Editing a minibinder against Cas2

The target is the bacterial CRISPR-associated endoribonuclease Cas2.

Target sequence: MTYIISYDIKKDKKRNKISKILEEYGQRLQYSVFICQVPKKELYNILLRMNPIIDKNTDSILIIPINLSKMEIIGTVKIDILTNNDNYIL

Starting binder sequence: SSSEEDKRELIDAIEEIVRIGFRALKNNDEEVEKAFRRLLRKIKRIKNPSIRRILMYILLSVLEILLPKYNKEFIRELIREVERYLEEHS

Predicted complex (target, then binder):
Amino acid sequence: MTYIISYDIKKDKKRNKISKILEEYGQRLQYSVFICQVPKKELYNILLRMNPIIDKNTDSILIIPINLSKMEIIGTVKIDILTNNDNYIL
Amino acid sequence: SSSEEDKRELIDAIEEIVRIGFRALKNNDEEVEKAFRRLLRKIKRIKNPSIRRILMYILLSVLEILLPKYNKEFIRELIREVERYLEEHS
Repeated sequence: MTYIISYDIKKDKKRNKISKILEEYGQRLQYSVFICQVPKKELYNILLRMNPIIDKNTDSILIIPINLSKMEIIGTVKIDILTNNDNYIL
Repeated sequence: SSSEEDKRELIDAIEEIVRIGFRALKNNDEEVEKAFRRLLRKIKRIKNPSIRRILMYILLSVLEILLPKYNKEFIRELIREVERYLEEHS
């Protein structure tokens, strides 16, 4: 399953920690935007690692599940188009 | 090259979708609707139909995330417009 994972994190140290975690699982598209192709079980592990770091009063994480059909590879990213049925906000 | 231009358009638009999504989650201001409508017009002008299609699905996903939390009529209107576009431009 392909996920776009993006964050809006106020404190620099926390933001750097989240970025380092996401780099283990996927590729950065932009400063705070990652694309991760992982099984749903592994997405759960990512969430467990991010949850203790974020401040739920000031920070947000958007997790956008995307099931894209086969597409031309854009740089180091392969993007497929599929229907979206599950969405997550942290 | 054309491939690199497509990648830049895709990534820039994804960042913009996500940024507006975070703004909507933080506060319920009138500029959010204007921002989404401008973004939708910008996506419609992208020349590559595959890139337009991907971006429409990503936008739809973000709008669907916002609907239960934001509960504004313009979100439903935007969802319908994106769905109509996808039906008409398969």

Every structure and every effect on binding described here comes from computation, not experiment.

Round 1. What happens when the starting design, our first baseline, takes F22I+Y57F? Result: the pair is strongly disfavored by the calculation, and no reliable binding pose emerges. Binder F22, on helix 1, had been lying across target strand residues S6 to D8 and S60 to L62, while Y57, on helix 3, had no stable partner. A smaller, branched isoleucine probably covers that patch poorly, though the two edits cannot be separated.

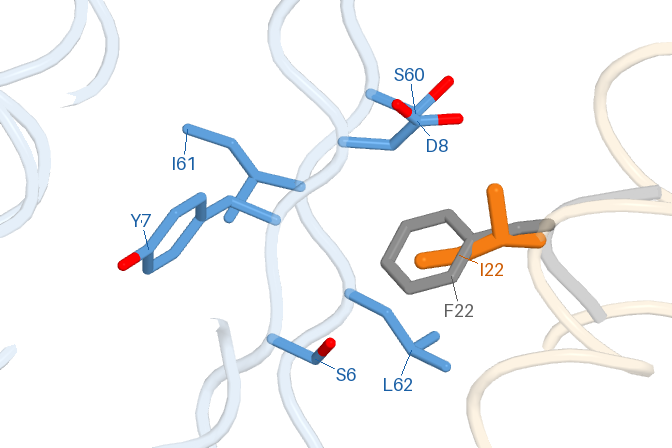
F22I beside target S6 to D8 and S60 to L62, with the old side chain gray, the new one orange and target residues blue. Only one of the repeated predictions is pictured each time, with dashes for its possible hydrogen bonds; the text goes by what most predictions agree on, which may be fewer bonds.

Round 2. How about two glutamates, S3E+S61E? Result: predicted affinity is higher, and this becomes the baseline. On helix 3, binder S61 only grazed target I64 and P65, whereas E61 rests against I64, plausibly using its longer carbon stem. Position 3 stays out of contact. The binder also resettles: its E15 moves from packing against target Q30 to Y31 and V33, and V18 replaces L25 against target L62. Neither edit can claim the gain alone.

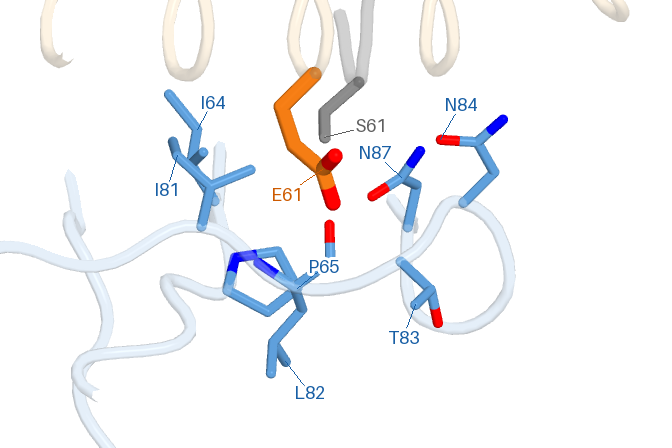
S61E near target I64 and P65.

Round 3. What does K7L+I65T do? Result: it is predicted to impair binding severely. Binder L7, on helix 1, finds target L82 where the lysine had no steady partner. On helix 3, however, I65 had packed against target L62 and I89, and T65 merely brushes L62. Putting a small polar group into that hydrophobic contact is the likelier source of the loss.

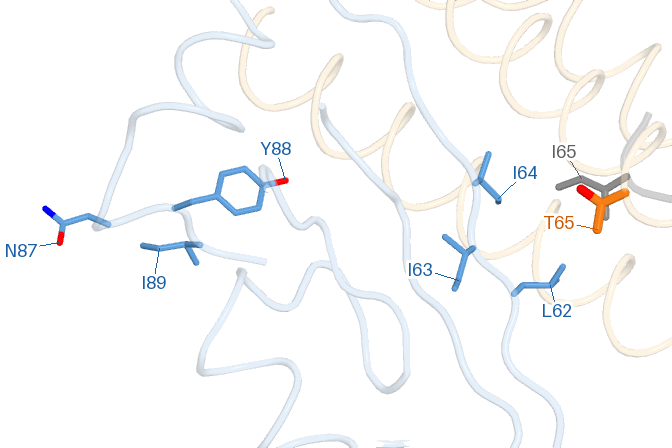
I65T near target L62 and I89.

Round 4. Does side-chain size matter in I11A, on helix 1? Result: the edit is computed to be unfavorable. The binder's alanine still meets target L29 and Q30, as the isoleucine did, although the pose shifts. The partners are the same, but a methyl group presumably buries less of their surface.

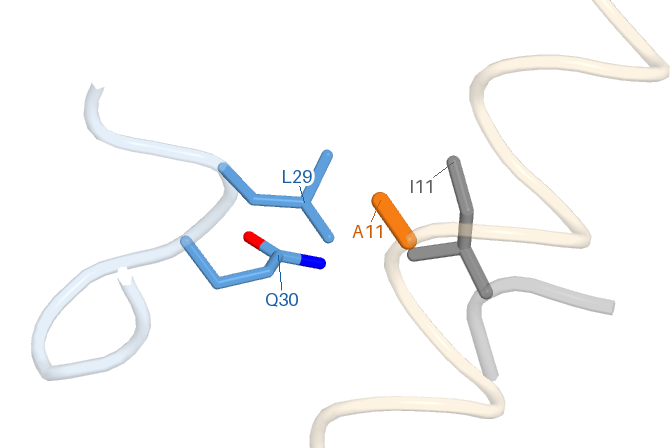
I11A beside target L29 and Q30.

Round 5. What should we expect of E15P+K69R? Result: predicted affinity is far lower. Binder P15 touches target Q30 and V33 instead of Y31 and V33, and R69 gives up the lysine's faint contact with target I89. In the shifted pose, binder S50 reaches target V77 but V18 leaves L62. Proline lacks the amide hydrogen that a helix needs, so strain within helix 1 is a reasonable suspect.

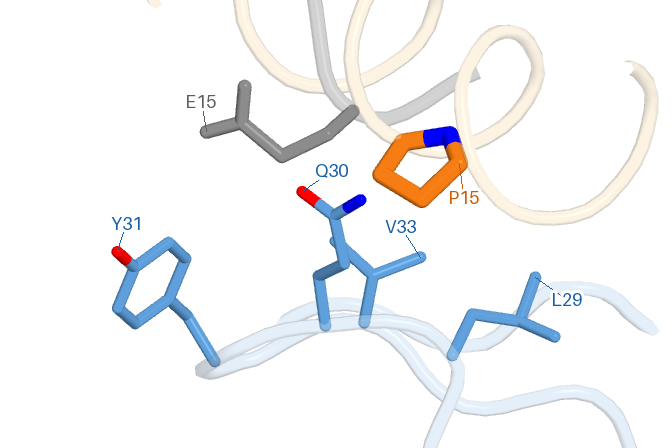
E15P near target Q30, Y31 and V33.

Round 6. How do two hydrophobic replacements, E61V+K69W, fare? Result: the calculation disfavors them heavily. Binder V61 still packs against target I64, and W69 finds no lasting partner. The larger changes are on helix 1, where the altered pose costs D12 its hydrogen bond to target Q30 and moves E15 from Y31 and V33 back to Q30. Keeping a local contact evidently does not guarantee keeping the rest of the interface.

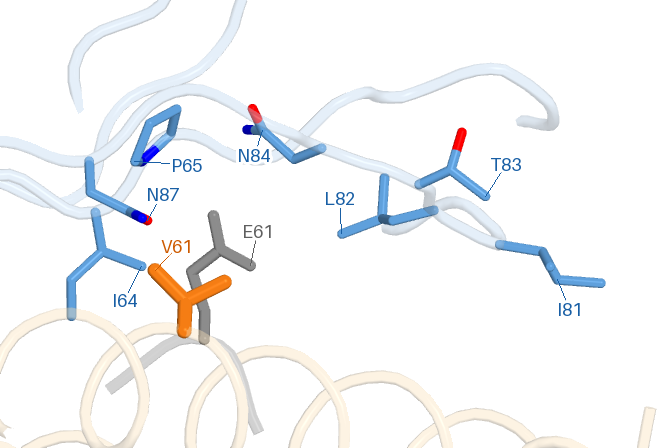
E61V near target I64 and P65.

Round 7. And K7R+S50F? Result: this combination is predicted to be damaging. Binder R7 packs against target I81 and donates a hydrogen bond to its backbone, F50 on helix 3 skims target E72, and L10 reaches target L82 as the pose moves. These are all additions, so the contacts do not explain the loss.

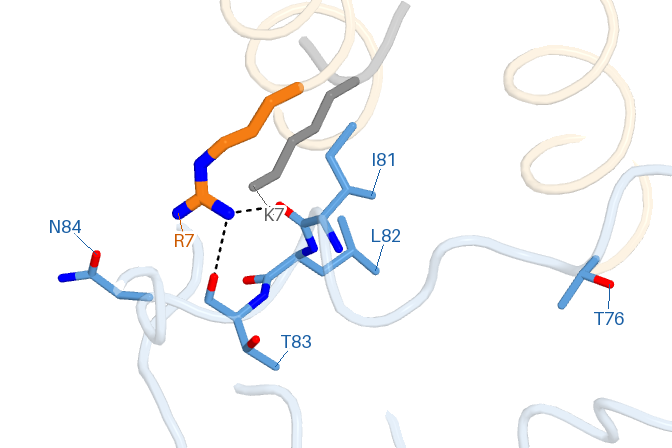
K7R near target I81 and L82.

Round 8. What follows from I58T+E64D, both on helix 3? Result: predicted affinity drops. Binder I58 had packed against target strand residue I4, while T58 only glances off I64 and I66. Position 64 of the binder has no steady contact before or after. The pose shifts, and binder V18 loses target L62. The lost hydrophobic packing may be responsible, although aspartate is also a poorer helix former than glutamate.

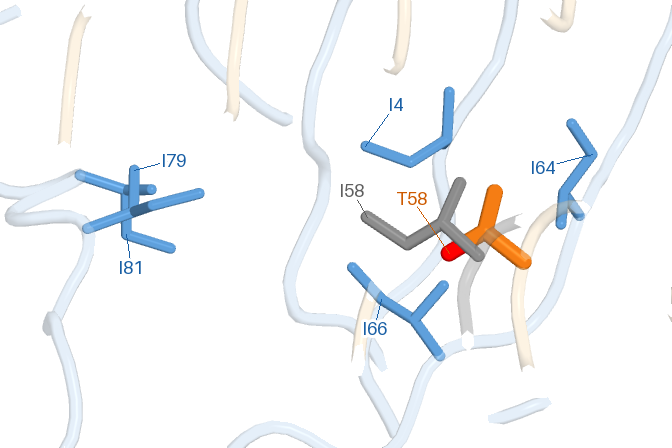
I58T among target I4, I64 and I66.

Round 9. What about a longer side chain, with I11M? Result: it is disfavored by the calculation. Binder M11 keeps target L29 and Q30 and adds a backbone hydrogen bond with Q30, but the binder moves and its E15 loses Y31 and V33. Taken with the alanine, this suggests that the site suits isoleucine's compact, branched shape better than something smaller or more flexible.

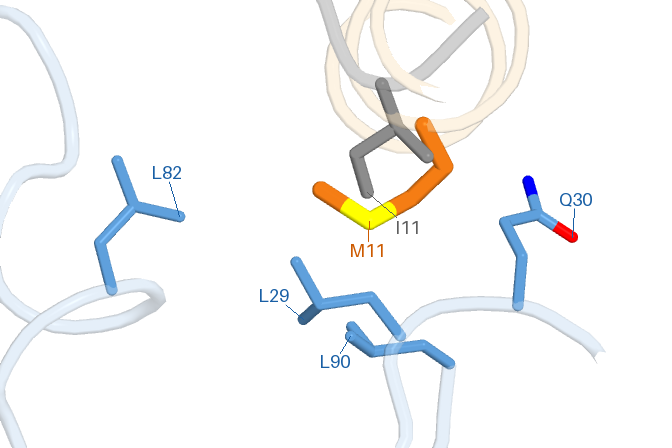
I11M beside target L29 and Q30.

Round 10. Where does S50F+Y57Q lead? Result: the pair is predicted to be tolerated, with essentially no change, and the baseline stands. The pose moves, but binder position 50 has no stable partner with either side chain. Q57 lightly touches target N67, where the tyrosine had no steady contact. Both positions appear peripheral, though opposing effects could also cancel.

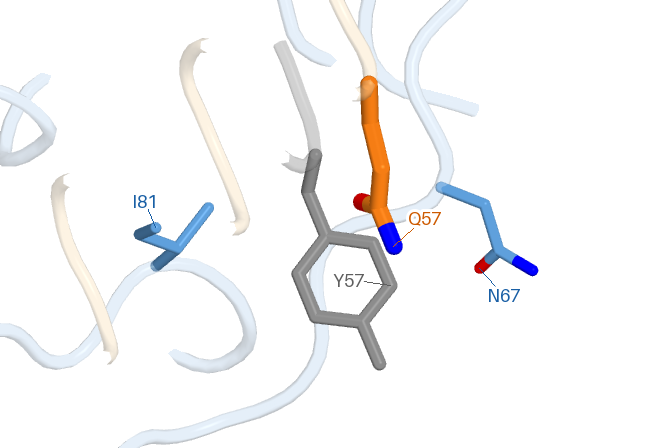
Y57Q near target N67 and I81.

Round 11. What if the pairing is K7R+Y57Q? Result: it is predicted to improve binding, and both edits enter the baseline. Binder Q57 again brushes target N67, while R7, like the lysine, holds no steady contact. In the adjusted pose, binder L25 takes over from V18 against target L62. These small changes hardly explain the gain. Each edit fared less well alongside S50F, which hints that F50 carries a cost, but none of the three is tested alone.

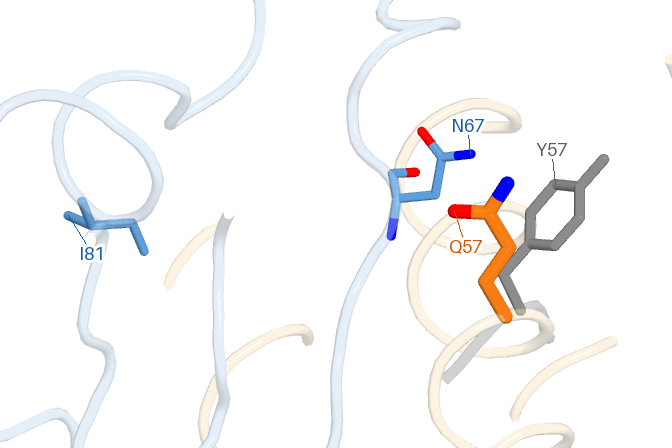
Y57Q near target N67 and I81.

Round 12. What does F22H do by itself? Result: the calculation favors it, and it joins the baseline. Binder H22 keeps the phenylalanine's packing on target S6 to D8 and S60 to L62. It adds hydrogen bonds to the side chains of S6 and S60 and to the backbone of S6, while binder K26 gains one to the backbone of target T58. The likely lesson is that this patch is partly polar, and histidine offers a flat ring that can also satisfy its serines.

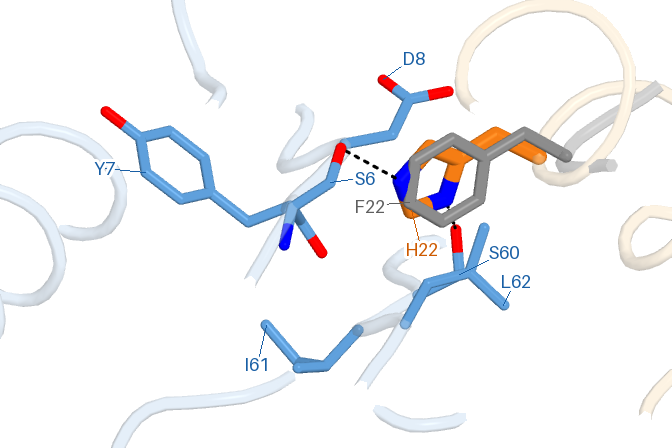
F22H against target S6 to D8 and S60 to L62.

Round 13. How does R7K+K26Y compare? Result: the pair is computed to be unfavorable. Binder K7 packs against target I74, where the arginine had been grazing I81. On helix 1, Y26 packs against target T58, D59 and S60 and hydrogen bonds to their backbone, but it forfeits the lysine's salt bridge and backbone hydrogen bond with D8. Losing that charge pair probably matters, although the reversal at position 7 may contribute.

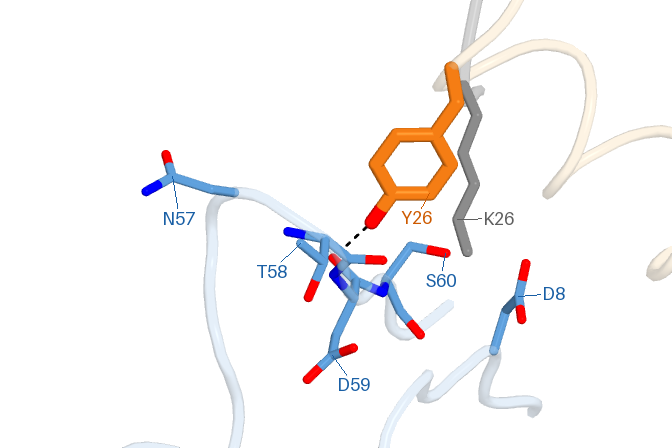
K26Y near target D8, T58, D59 and S60.

Round 14. What comes of H22Y+Q57M? Result: predicted affinity falls sharply. Binder Y22 hydrogen bonds to the backbone of target S6 and L62, but loses the histidine's bonds to the serine side chains and its packing on I61. Neither Q57 nor M57 has a steady partner here. Elsewhere, binder E15 slips from target Y31 and V33 to Q30, and K26 loses its bond to T58.

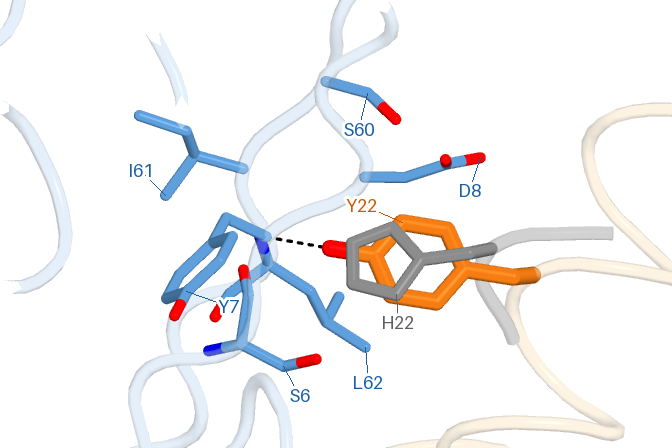
H22Y against target S6, S60, I61 and L62.

Round 15. What happens with H22Y alone? Result: it is predicted to be very damaging, so the tyrosine needs no help from Q57M to cause a large loss. Binder Y22 bonds to the target S6 side chain this time, but still misses the S60 bond and the I61 packing. The pose shifts, E15 again retreats to target Q30, and L25 leaves L62, while a new salt bridge from binder R53 to target E72 fails to compensate. Since phenylalanine was accommodated, the extra hydroxyl may make the side chain too long for this site.

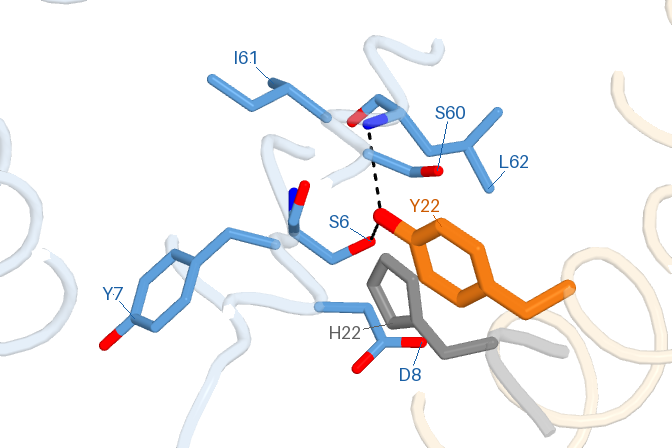
H22Y against target S6, S60, I61 and L62.

Round 16. And E15M+H22N? Result: these edits are computed to be highly unfavorable. Binder N22 retains a hydrogen bond to target S6 but none of the ring's packing, and M15 touches Q30 and V33 rather than Y31 and V33. As the pose moves, binder V18 gains target V33, but I11 loses L29, D12 its bond to Q30 and K26 its bond to T58. Polarity without a ring seems insufficient at position 22, though M15 may share the blame.

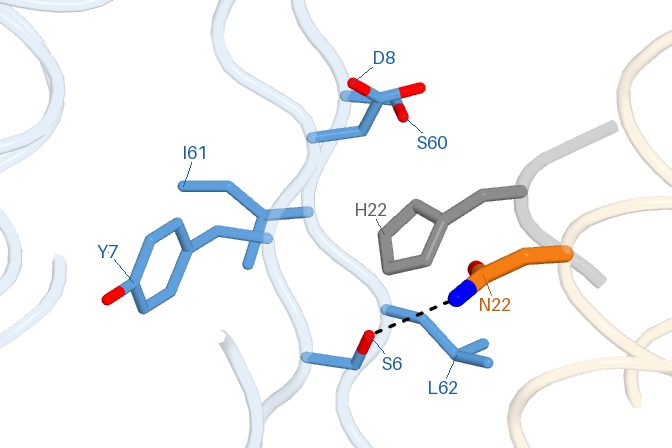
H22N near target S6, S60 and L62.

Round 17. What is the effect of N48D+R53I? Result: predicted affinity is about the same, so the baseline is kept. Binder D48, in a loop, just reaches target K78, and I53, on helix 3, packs against target helix residue I74. Neither original residue had a steady contact, and these additions bring no computed net benefit.

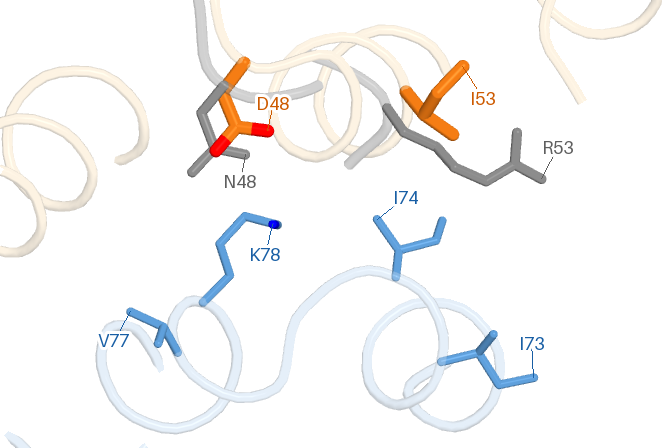
N48D+R53I near target I74 and K78.

The best design overall is the baseline from round 12, carrying S3E+K7R+F22H+Y57Q+S61E. Its modelled interface is confident, and its predicted binding is far better than that of the starting design.

Final binder sequence: SSEEEDRRELIDAIEEIVRIGHRALKNNDEEVEKAFRRLLRKIKRIKNPSIRRILMQILLEVLEILLPKYNKEFIRELIREVERYLEEHS

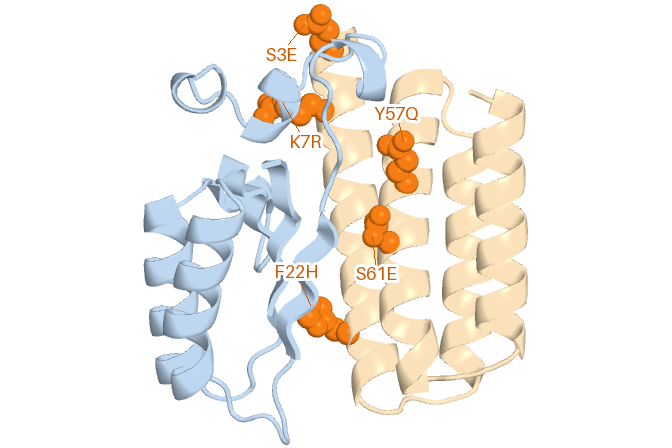
The whole final complex, with the target pale blue, the binder pale orange and side chains that differ from the start as orange spheres.

So what does this target want from a binder? The predictions favor two helices laid against its strands, with a compact ring capable of hydrogen bonding at binder position 22. Histidine there covers target S6 to D8 and S60 to L62 while bonding to both serines, and it is the only improvement traced to a single edit. Nearby, the predictions favor lysine at 26, paired with target D8. Further along helix 1, they favor isoleucine at 11 against target L29 and Q30, with D12 bonding to Q30 and E15 resting on Y31 and V33.

The remaining modelled interface is mostly hydrophobic. Binder I14 and I58 meet target I4, V18 meets S6, L25 meets L62, I54 meets L68 and I74, and V62 and E61 meet I64. The predictions also favor keeping R7 and Q57 together, although their contacts say little about why.

The calculations argue most directly against tyrosine at binder position 22 and alanine or methionine at 11. With less certainty, because the edits came in pairs, they disfavor isoleucine or asparagine at 22, proline at 15, tyrosine at 26, valine at 61 and threonine at 58 or 65. Throughout, they favor preserving the fit on the target's strands over collecting extra contacts around the edge.